Redesigning a nanobody against a helicase loader, one trial at a time

The most distinctive residue of this site is an isoleucine exposed on a helix, greasy itself but with acidic neighbors on the same helix. It belongs to the replicative helicase loader/inhibitor from Priestia, a protein that helps control the loading of the helicase that unwinds DNA for replication. The binder is a nanobody of 120 residues.

Target sequence: MKKIEVIDLLDHLSRIYLGRFKPDERTLDAWYFHLASEKKDEIFNNLKAYVAINKFPPVVSDLLSNQSNLRYFDFDKNFSSGGLDNESKD
Starting nanobody: EVQLVESGGGLVQPGGSLRLSCTTSTSLFSYISVGWYRQAPGKQRELVASISRGGSTDYADSMKGRFTISRDNARNTVFLEMNNLTTEDTAVYYCNAGSEGDDDDGVLYWGQGTQVTVSS

Here is the predicted structure of the unmutated complex.
């Protein structure tokens, strides 16, 4: 990602999480260090998914593609009878 | 979201002056660079002036001495003061946002543009 795209991401988060996320230059530099090699579209898609269900602001790792989680995902074993809101973290 | 809004365009007589404004919505404005570009009908978009996050300015050679770029970080605004306008300055003027070290042909954030018309 270009630095201007990381600025756009951080500004977006500050609007969604009103007062809970206040990025400054140190925030920008730290996030750019981890996001510079990433693709904008992938990160913004992960952002969209994250903010839909989380009331607390993400750390940068919450927006990275998480390759390791896919092999542990098993909906059949995590479903209780009639429970669609079980606490499986995904 | 980085959004840019230009204003201050209009109709002016030759020899006249205009002041364009580019306002951004981001709280991180002090960490971006801003450029002014223009595009006349049938021509390629060209750089007019740019200002770095630190306030260093750069001008296209044909604009030197006539145009002044400045920034007000407290108001999230960049200004372009245009003096001694001629009919050749007639164009749509755009501001864009970039960061230090980014190339200028990549994904840049552009305003919608403001029309400047120099006519007698």
């Amino acid at each position: 990602m270009k630095k201007i795209e990381v600025i756009d991401l951080l500004d977006h988060l500050s609007r969604i999480y009103l007062g809970r996320f206040k990025p400054d230059e140190r925030t920008l530099d730290a996030w750019y260090f981890h996001l510079a090699s990433e693709k904008k579209d992938e990160i913004f898609n992960n952002l969209k998914a994250y903010v839909a269900i989380n009331k607390f602001p993400p750390v940068v790792s919450d927006l990275l593609s998480n390759q390791s989680n896919l092999r542990y995902f098993d909906f059949d074993k995590n479903f209780s009878s009639g429970g669609l809101d079980n606490e499986s973290k995904d | 979201e980085v959004q840019l809004v230009e204003s201050g365009g209009g109709l002016v007589q030759p020899g006249g002056s205009l002041r364009l404004s580019c306002t951004t919505s981001t709280s991180l404005f002090s960490y971006i660079s801003v450029g002014w570009y223009r595009q006349a009908p049938g021509k390629q978009r060209e750089l007019v002036a740019s200002i770095s996050r630190g306030g260093s300015t750069d001008y296209a050679d044909s604009m030197k001495g006539r145009f002044t770029i400045s920034r007000d970080n407290a108001r999230n605004t960049v200004f372009l003061e245009m003096n001694n306008l001629t009919t050749e300055d007639t164009a749509v003027y755009y501001c864009n946002a970039g960061s230090e070290g980014d190339d200028d042909d990549g994904v840049l954030y552009w305003g919608q543009g403001t029309q400047v018309t120099v006519s007698s």

Numbering runs sequentially along each chain as shown, not by an antibody scheme. The isoleucine is the target's I7. With I4 and L10 it offers greasy surface, while D8 and D11 add negative charge. Lysines K2, K3 and K40 lie to one side, and P23, D24 and E25 to another.

In the starting model, the nanobody's first CDR met both the greasy and the acidic parts: L28 lay against I7, L10, P23 and D24, Y31 against D24, E25 and L28, and I32 against I4 and I7. From CDR2, R53 formed a salt bridge with E25. In CDR3, Y109 contacted I4 and D8 and hydrogen-bonded to D8. Every structure and every binding effect described here was computed; none was measured in a laboratory.

Trial 1. The mutations were Y31W in CDR1 and G98F in CDR3. Y31 rested against the target's D24, E25 and L28, while G98 only brushed I4. The double mutant ranked far better and became the baseline. W31 kept its old contacts and added I7 and P23, whereas F98 still touched I4 only lightly. The larger aromatic surface of tryptophan probably helped, but the trial did not separate the two changes.

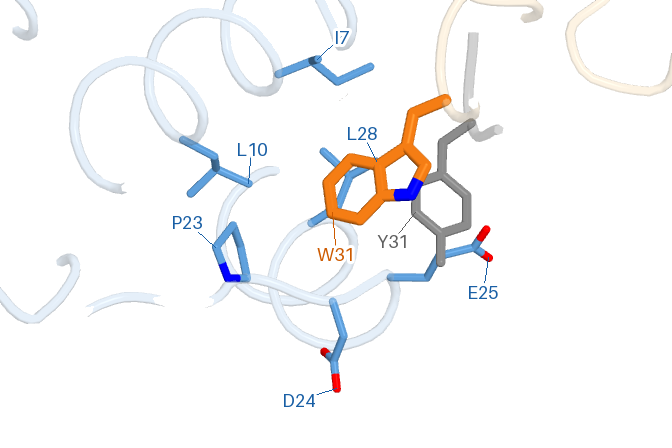
Y31W near target residues I7, L10, P23, D24, E25 and L28, with the old side chain in gray, the new one in orange and the target's residues in blue. Each close-up shows one of several predicted models, with close polar atoms joined by dashes; the text goes by what most predictions agree on, which may be fewer bonds.

Trial 2. Two CDR3 residues changed, D105E and Y109L. D105 formed a salt bridge with the target's K2; Y109 lay against I4, E5 and D8 and hydrogen-bonded to D8 and K40. Predicted binding was far weaker, and the baseline stayed. The model did not settle on a reliable placement for this variant, so its contacts cannot be read. Leucine cannot form the tyrosine's side-chain hydrogen bonds, a plausible part of the loss.

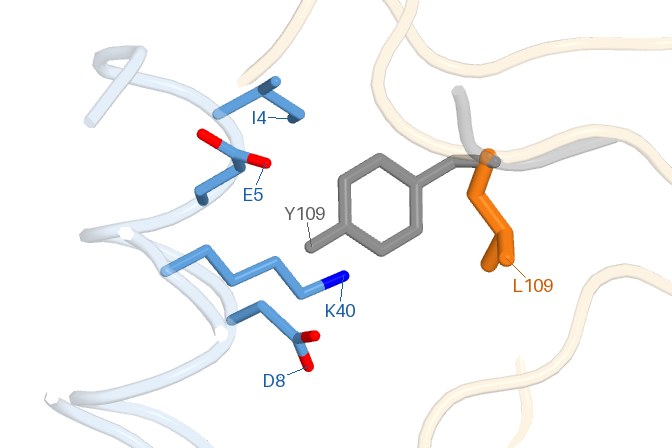
Y109L laid onto the earlier design's pose, with target residues I4, E5, D8 and K40.

Trial 3. W31Y came together with D102S. W31 covered I7, P23, D24, E25 and L28 on the target; D102, in CDR3, lay against K2 and K3 and its side chain hydrogen-bonded to the backbone of K3 and I4. Predicted affinity fell by a large margin, so the pair was dropped. No trustworthy pose emerged. Serine's lack of charge beside two lysines may have contributed, as may the smaller ring at 31.

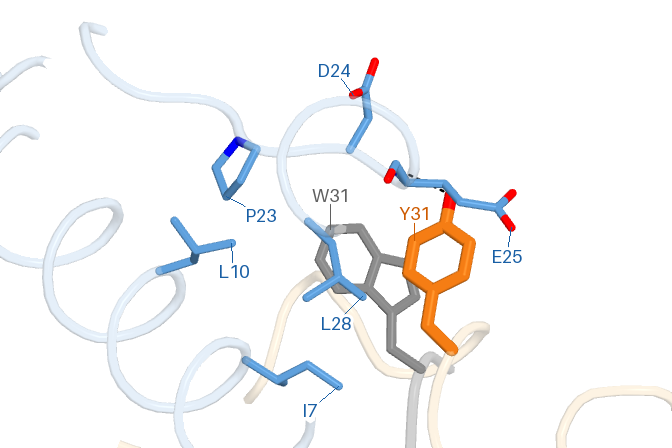
W31Y near target residues I7, L10, P23, D24, E25 and L28.

Trial 4. A single mutation, L28M, fell in CDR1, where L28 sat against the target's I7, L10 and D11. It ranked about level with the baseline, which was kept. M28 held I7 and D11 and exchanged L10 for P23, while L108 in CDR3 lost its contact with K2. Swapping one flexible, greasy side chain for another of similar size would be expected to change little.

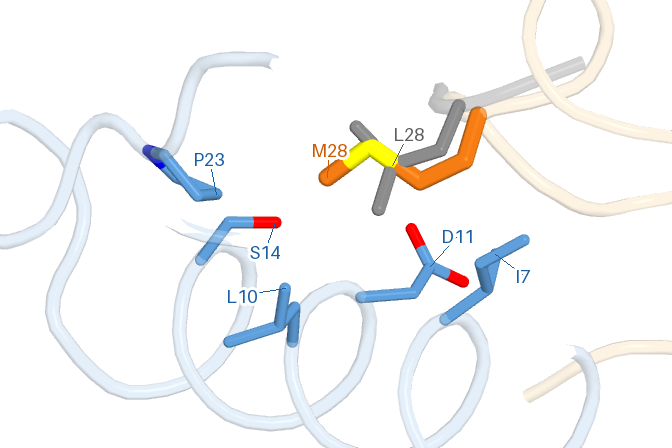
L28M near target residues I7, L10, D11, S14 and P23.

Trial 5. W31F was paired with D102T. As before, W31 spanned I7, P23, D24, E25 and L28, and D102 served K2, K3 and the nearby backbone. The variant was predicted to bind far more weakly and was not carried forward. Again the modelled complex was too uncertain to yield contacts. Threonine, like serine, lacks the negative charge that suits the lysines, though the share owed to each mutation is unknown.

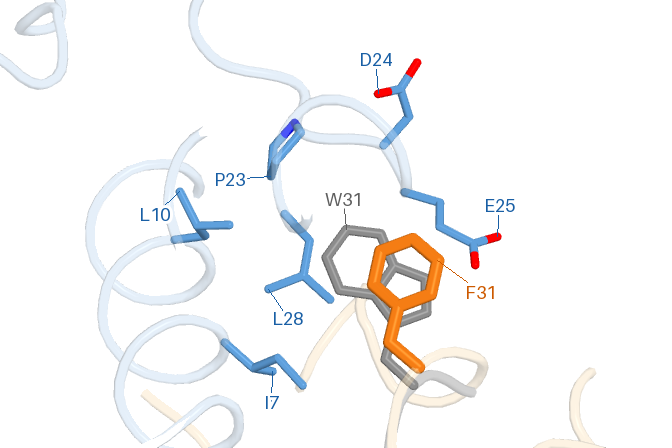
W31F near target residues I7, L10, P23, D24, E25 and L28.

Trial 6. L28F was made alone, at the CDR1 position that touched I7, L10 and D11. Predicted affinity increased, and F28 entered the baseline. The ring lay against L10, D11, S14 and P23, giving up I7. Elsewhere, S27 lost a hydrogen bond to D11 and L108 its contact with K2. A broader aromatic surface at this spot is the likely source of the gain.

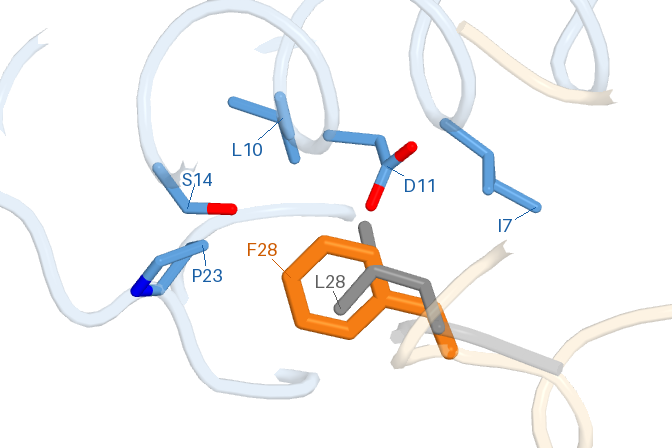
L28F near target residues I7, L10, D11, S14 and P23.

Trial 7. S99A and L108D both altered CDR3. S99 rested on the target's K3 and I4; L108 made only slight contact with E5 and K40. The pair ranked better and was carried forward. A99 kept the same neighbors, while D108 gained a salt bridge with K40 despite lying near the like-charged E5. That new charge pairing probably outweighed the repulsion, although the effect of S99A was not isolated.

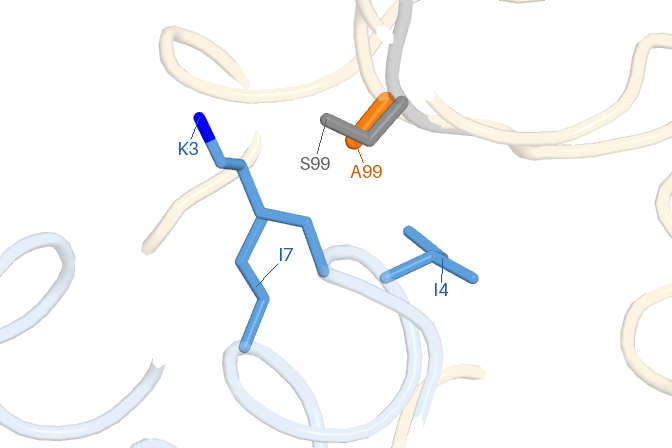
S99A near target residues K3, I4 and I7.

Trial 8. F28M was combined with R53Y. F28 now lay against D11, S14 and P23, and R53 in CDR2 held its salt bridge with E25. The variant ranked worse, leaving the baseline unchanged. M28 touched I7, D11 and P23, and S27 regained a hydrogen bond to D11, but Y53 made no lasting contact with the target. Losing a positive charge opposite E25 may explain part of the drop.

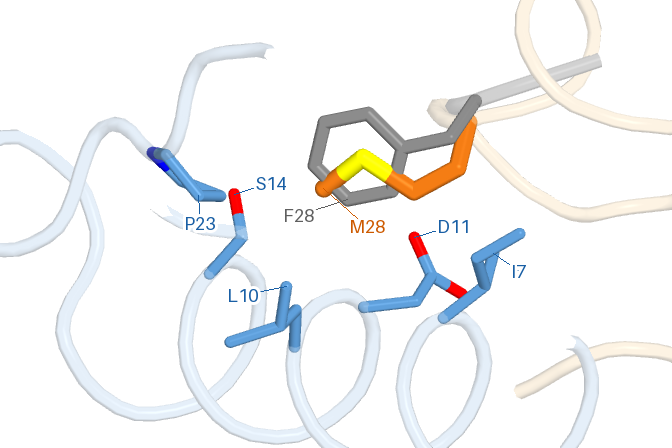
F28M near target residues I7, L10, D11, S14 and P23.

Trial 9. The CDR3 mutations F98V and Y109I were made together. F98 grazed I4; Y109 lay against I4, E5 and D8 and hydrogen-bonded to D8. Predicted binding was far weaker, and both were discarded. V98 still grazed I4, but I109 kept only I4. Contacts from E1 to H12 and from I32 to I7 also disappeared. Isoleucine suits a greasy neighbor but offers no side-chain hydrogen bond to the acid.

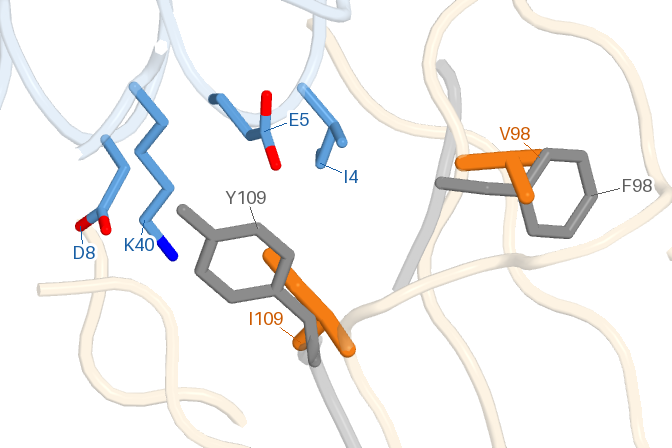
Y109I and F98V, with target residues I4, E5, D8 and K40.

Trial 10. F28K stood alone, replacing the ring that lay against the target's D11, S14 and P23. It was predicted to bind more weakly, and F28 remained. K28 stayed beside D11 and hydrogen-bonded to the backbone of P23, and S27 gained a hydrogen bond to D11. A positive charge near an acid looks sensible, yet it apparently did not repay the lost aromatic surface.

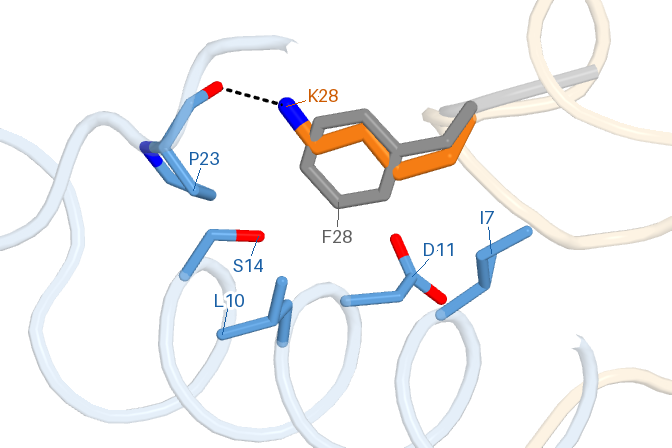
F28K near target residues I7, L10, D11, S14 and P23.

Trial 11. D102W and D108E were introduced together. D102 touched K2 and K3 and hydrogen-bonded to the backbone of K3 and I4; D108 paired with K40 while lying close to E5. The result ranked worse and was set aside. E108 reproduced the contacts of D108, but W102 moved to faint contact with Y32 and A36. The loss of the acid beside the lysines is therefore the likelier weakness.

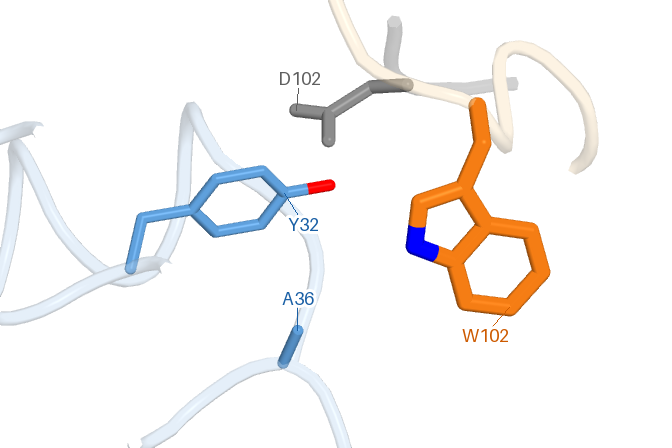
D102W with the old binder laid onto the new pose, near target residues Y32 and A36.

Trial 12. T26R in CDR1 accompanied Y109F in CDR3. T26 lightly touched D11 and R15, while Y109 lay on I4, E5 and D8 and hydrogen-bonded to D8. Predicted affinity fell sharply, and the baseline held. F109 retained I4 and D8 but lost the hydrogen bond, and R26 found no stable partner. Removing the tyrosine's hydroxyl is a plausible cause, but T26R may also have done harm.

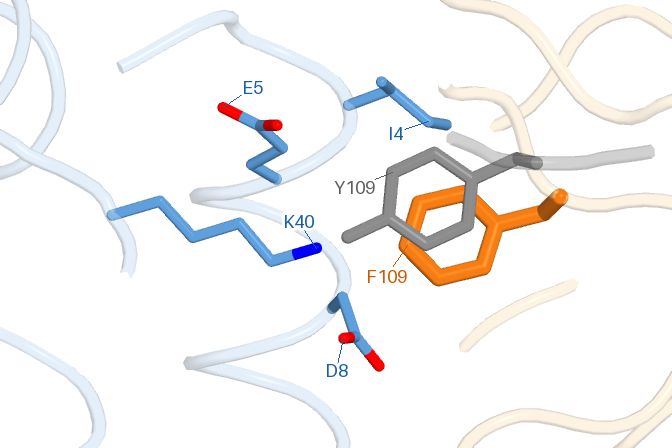
Y109F near target residues I4, E5, D8 and K40.

Trial 13. D105V and G106S changed neighboring CDR3 residues. D105 formed a salt bridge with K2, and G106 only skimmed that lysine. Predicted binding was stronger, so both mutations joined the baseline. V105 had no settled contact and S106 merely skimmed I4, yet D103 took over the salt bridge with K2 and Y109 gained a hydrogen bond to K40. Keeping K2 paired with an acid may be why losing D105 was tolerated.

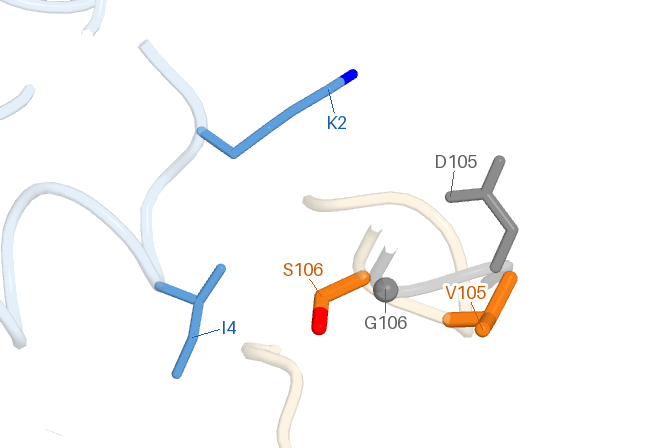
G106S and D105V near target residues K2 and I4.

Trial 14. T26I and W31F both fell in CDR1. T26 hydrogen-bonded to D11, and W31 covered I7, P23, D24, E25 and L28. The double mutant ranked far worse and went no further. F31 held I7, D24 and E25 but lost P23 and L28; I26 only skimmed I7, D11 and R15. D103 also lost its salt bridge with K2. The smaller ring's reduced contact is one likely factor among several.

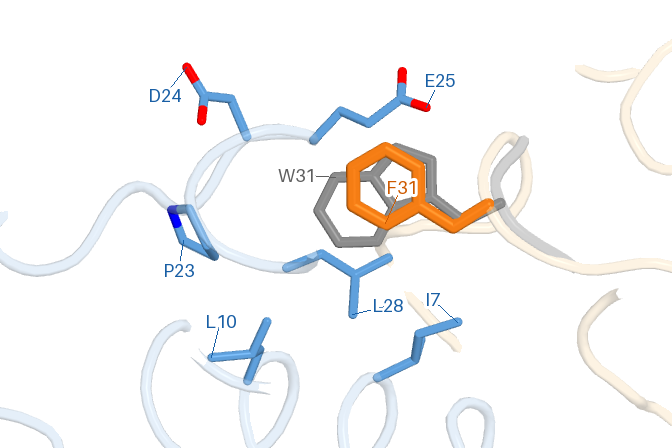
W31F near target residues I7, L10, P23, D24, E25 and L28.

Trial 15. S106W was a lone change in CDR3, at a serine that barely reached I4. It ranked worse, and S106 was kept. W106 found no steady place on the target, while D103 lost its salt bridge with K2 and Y109 its hydrogen bond to K40. The bulky side chain probably disturbed the neighboring contacts without making any of its own.

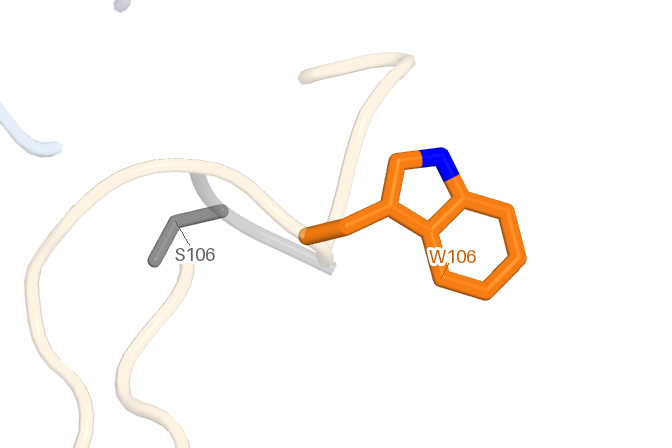
S106W with the old binder laid onto the new pose, where no target residue lies close enough to be drawn.

Trial 16. F98W was joined by Y109N. F98 made slight contact with I4; Y109 lay against I4, E5 and D8 and hydrogen-bonded to D8 and K40. The variant was predicted to bind more weakly, and the baseline stood. W98 was no closer to I4 than before, and N109 lost all steady contact. Asparagine is polar but small and lacks an aromatic ring, which may be why it did not replace tyrosine.

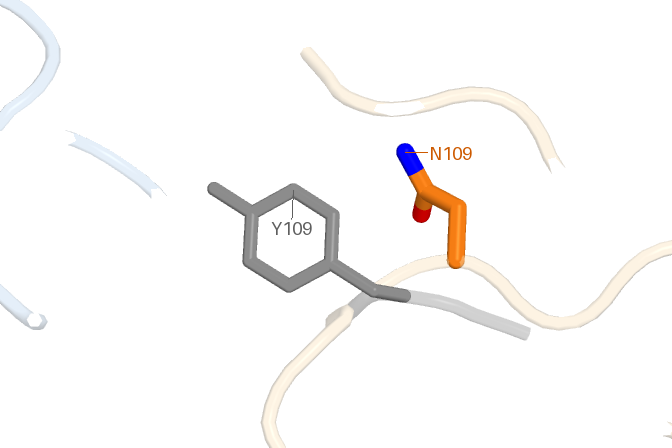
Y109N with the old binder laid onto the new pose, where no target residue lies close enough to be drawn.

Trial 17. F28Q and F98L were made together. F28 lay on D11, S14 and P23, and F98 brushed I4. Predicted affinity decreased greatly, so neither was kept. Q28 touched I7 and D11, L98 still brushed I4, and S27 gained a hydrogen bond to D11, but D103 no longer paired with K2. Trading an aromatic ring for a polar chain at 28 probably cost something; the size of the fall is not fully explained by the contacts.

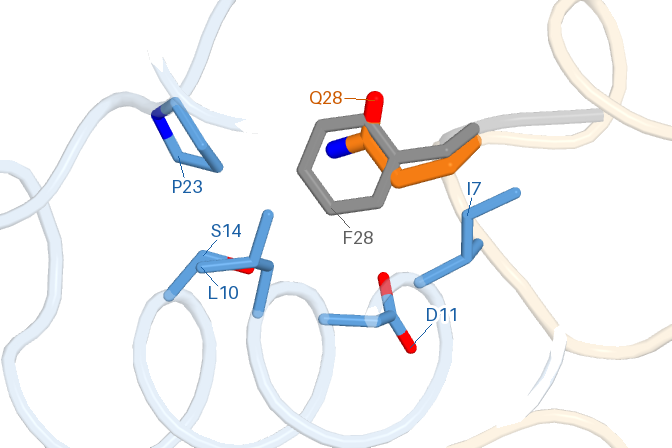
F28Q near target residues I7, L10, D11, S14 and P23.

Trial 18. F28L was coupled with D108G. F28 sat against D11, S14 and P23, and D108 held its salt bridge with K40 near E5. The pair ranked far worse and was rejected. L28 contacted I7, L10 and D11, but G108 had no steady contact, and the D103 salt bridge with K2 vanished too. Losing charge pairing with the lysines is a likely contributor, alongside the smaller side chain at 28.

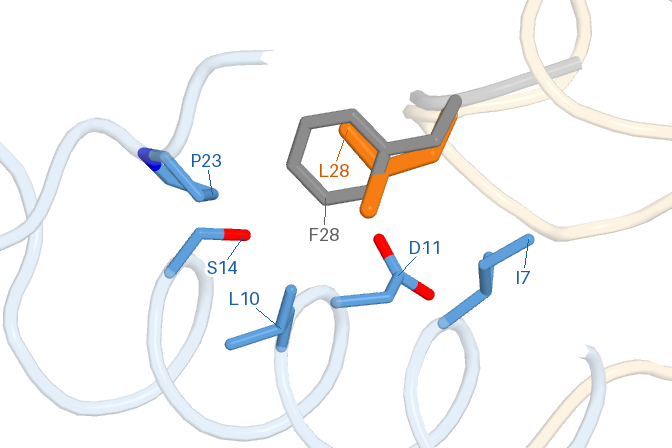
F28L near target residues I7, L10, D11, S14 and P23.

Trial 19. F98P and Y109K changed CDR3 together. F98 skimmed I4, whereas Y109 lay on I4, E5 and D8 and hydrogen-bonded to D8 and K40. Predicted binding was far weaker, and the baseline was retained. The model gave no dependable pose, so the lost contacts cannot be traced. Lysine would bring positive charge near K40, a possible drawback, while proline's rigidity may have affected the loop.

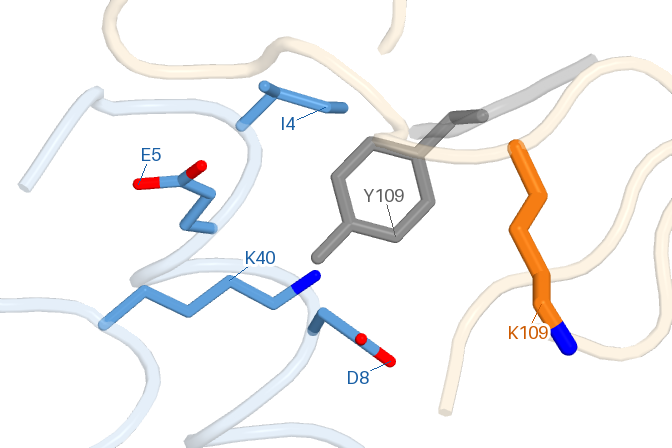
Y109K laid onto the earlier design's pose, with target residues I4, E5, D8 and K40.

The overall best was therefore the design from trial 13, which ranked far better than the start and carried Y31W, G98F, L28F, S99A, L108D, D105V and G106S.

Final nanobody: EVQLVESGGGLVQPGGSLRLSCTTSTSFFSWISVGWYRQAPGKQRELVASISRGGSTDYADSMKGRFTISRDNARNTVFLEMNNLTTEDTAVYYCNAFAEGDDDVSVDYWGQGTQVTVSS

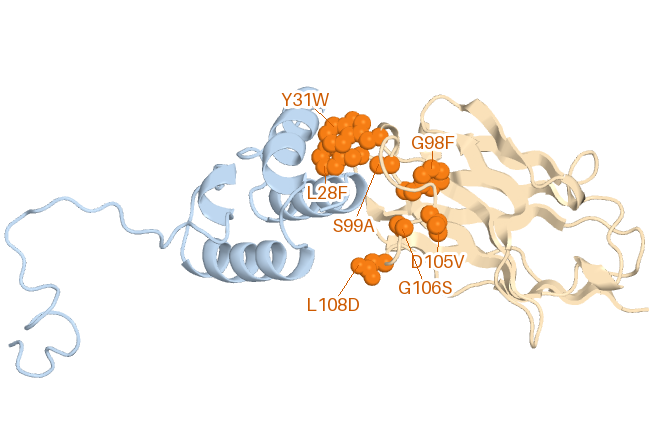
The whole final complex, with the target in pale blue, the binder in pale orange and the side chains that differ from the start as orange spheres.

What this target wants from a binder, according to these predictions, is aromatic surface for its greasy patches and well-placed charge for its lysines and acids. At binder position 31 they favor tryptophan, which spans I7, P23, D24, E25 and L28; tyrosine and phenylalanine did worse there, though always alongside another mutation. At 28 they favor phenylalanine. It beat leucine directly, and lysine in its place was worse on its own.

Position 109 appears to need tyrosine, which combines a ring over I4 with hydrogen bonds to D8 and K40. Leucine, isoleucine, phenylalanine, asparagine and lysine all accompanied losses, but each came with a second change. Acids suit the lysine side: D102 near K2 and K3, D103 with K2, and D108 with K40. Glutamate at 108 kept its contacts, but its own effect is unresolved. On the other side, R53 suits E25.

The predictions advise against bulk at 106, where tryptophan alone was harmful, and against giving up the acid at 102. Position 98 is less clear: phenylalanine arrived in a strong pair, and its replacements all appeared in weaker ones, yet it scarcely touches the target. T26, which hydrogen-bonds to D11, is likewise best left alone until its replacements are examined singly.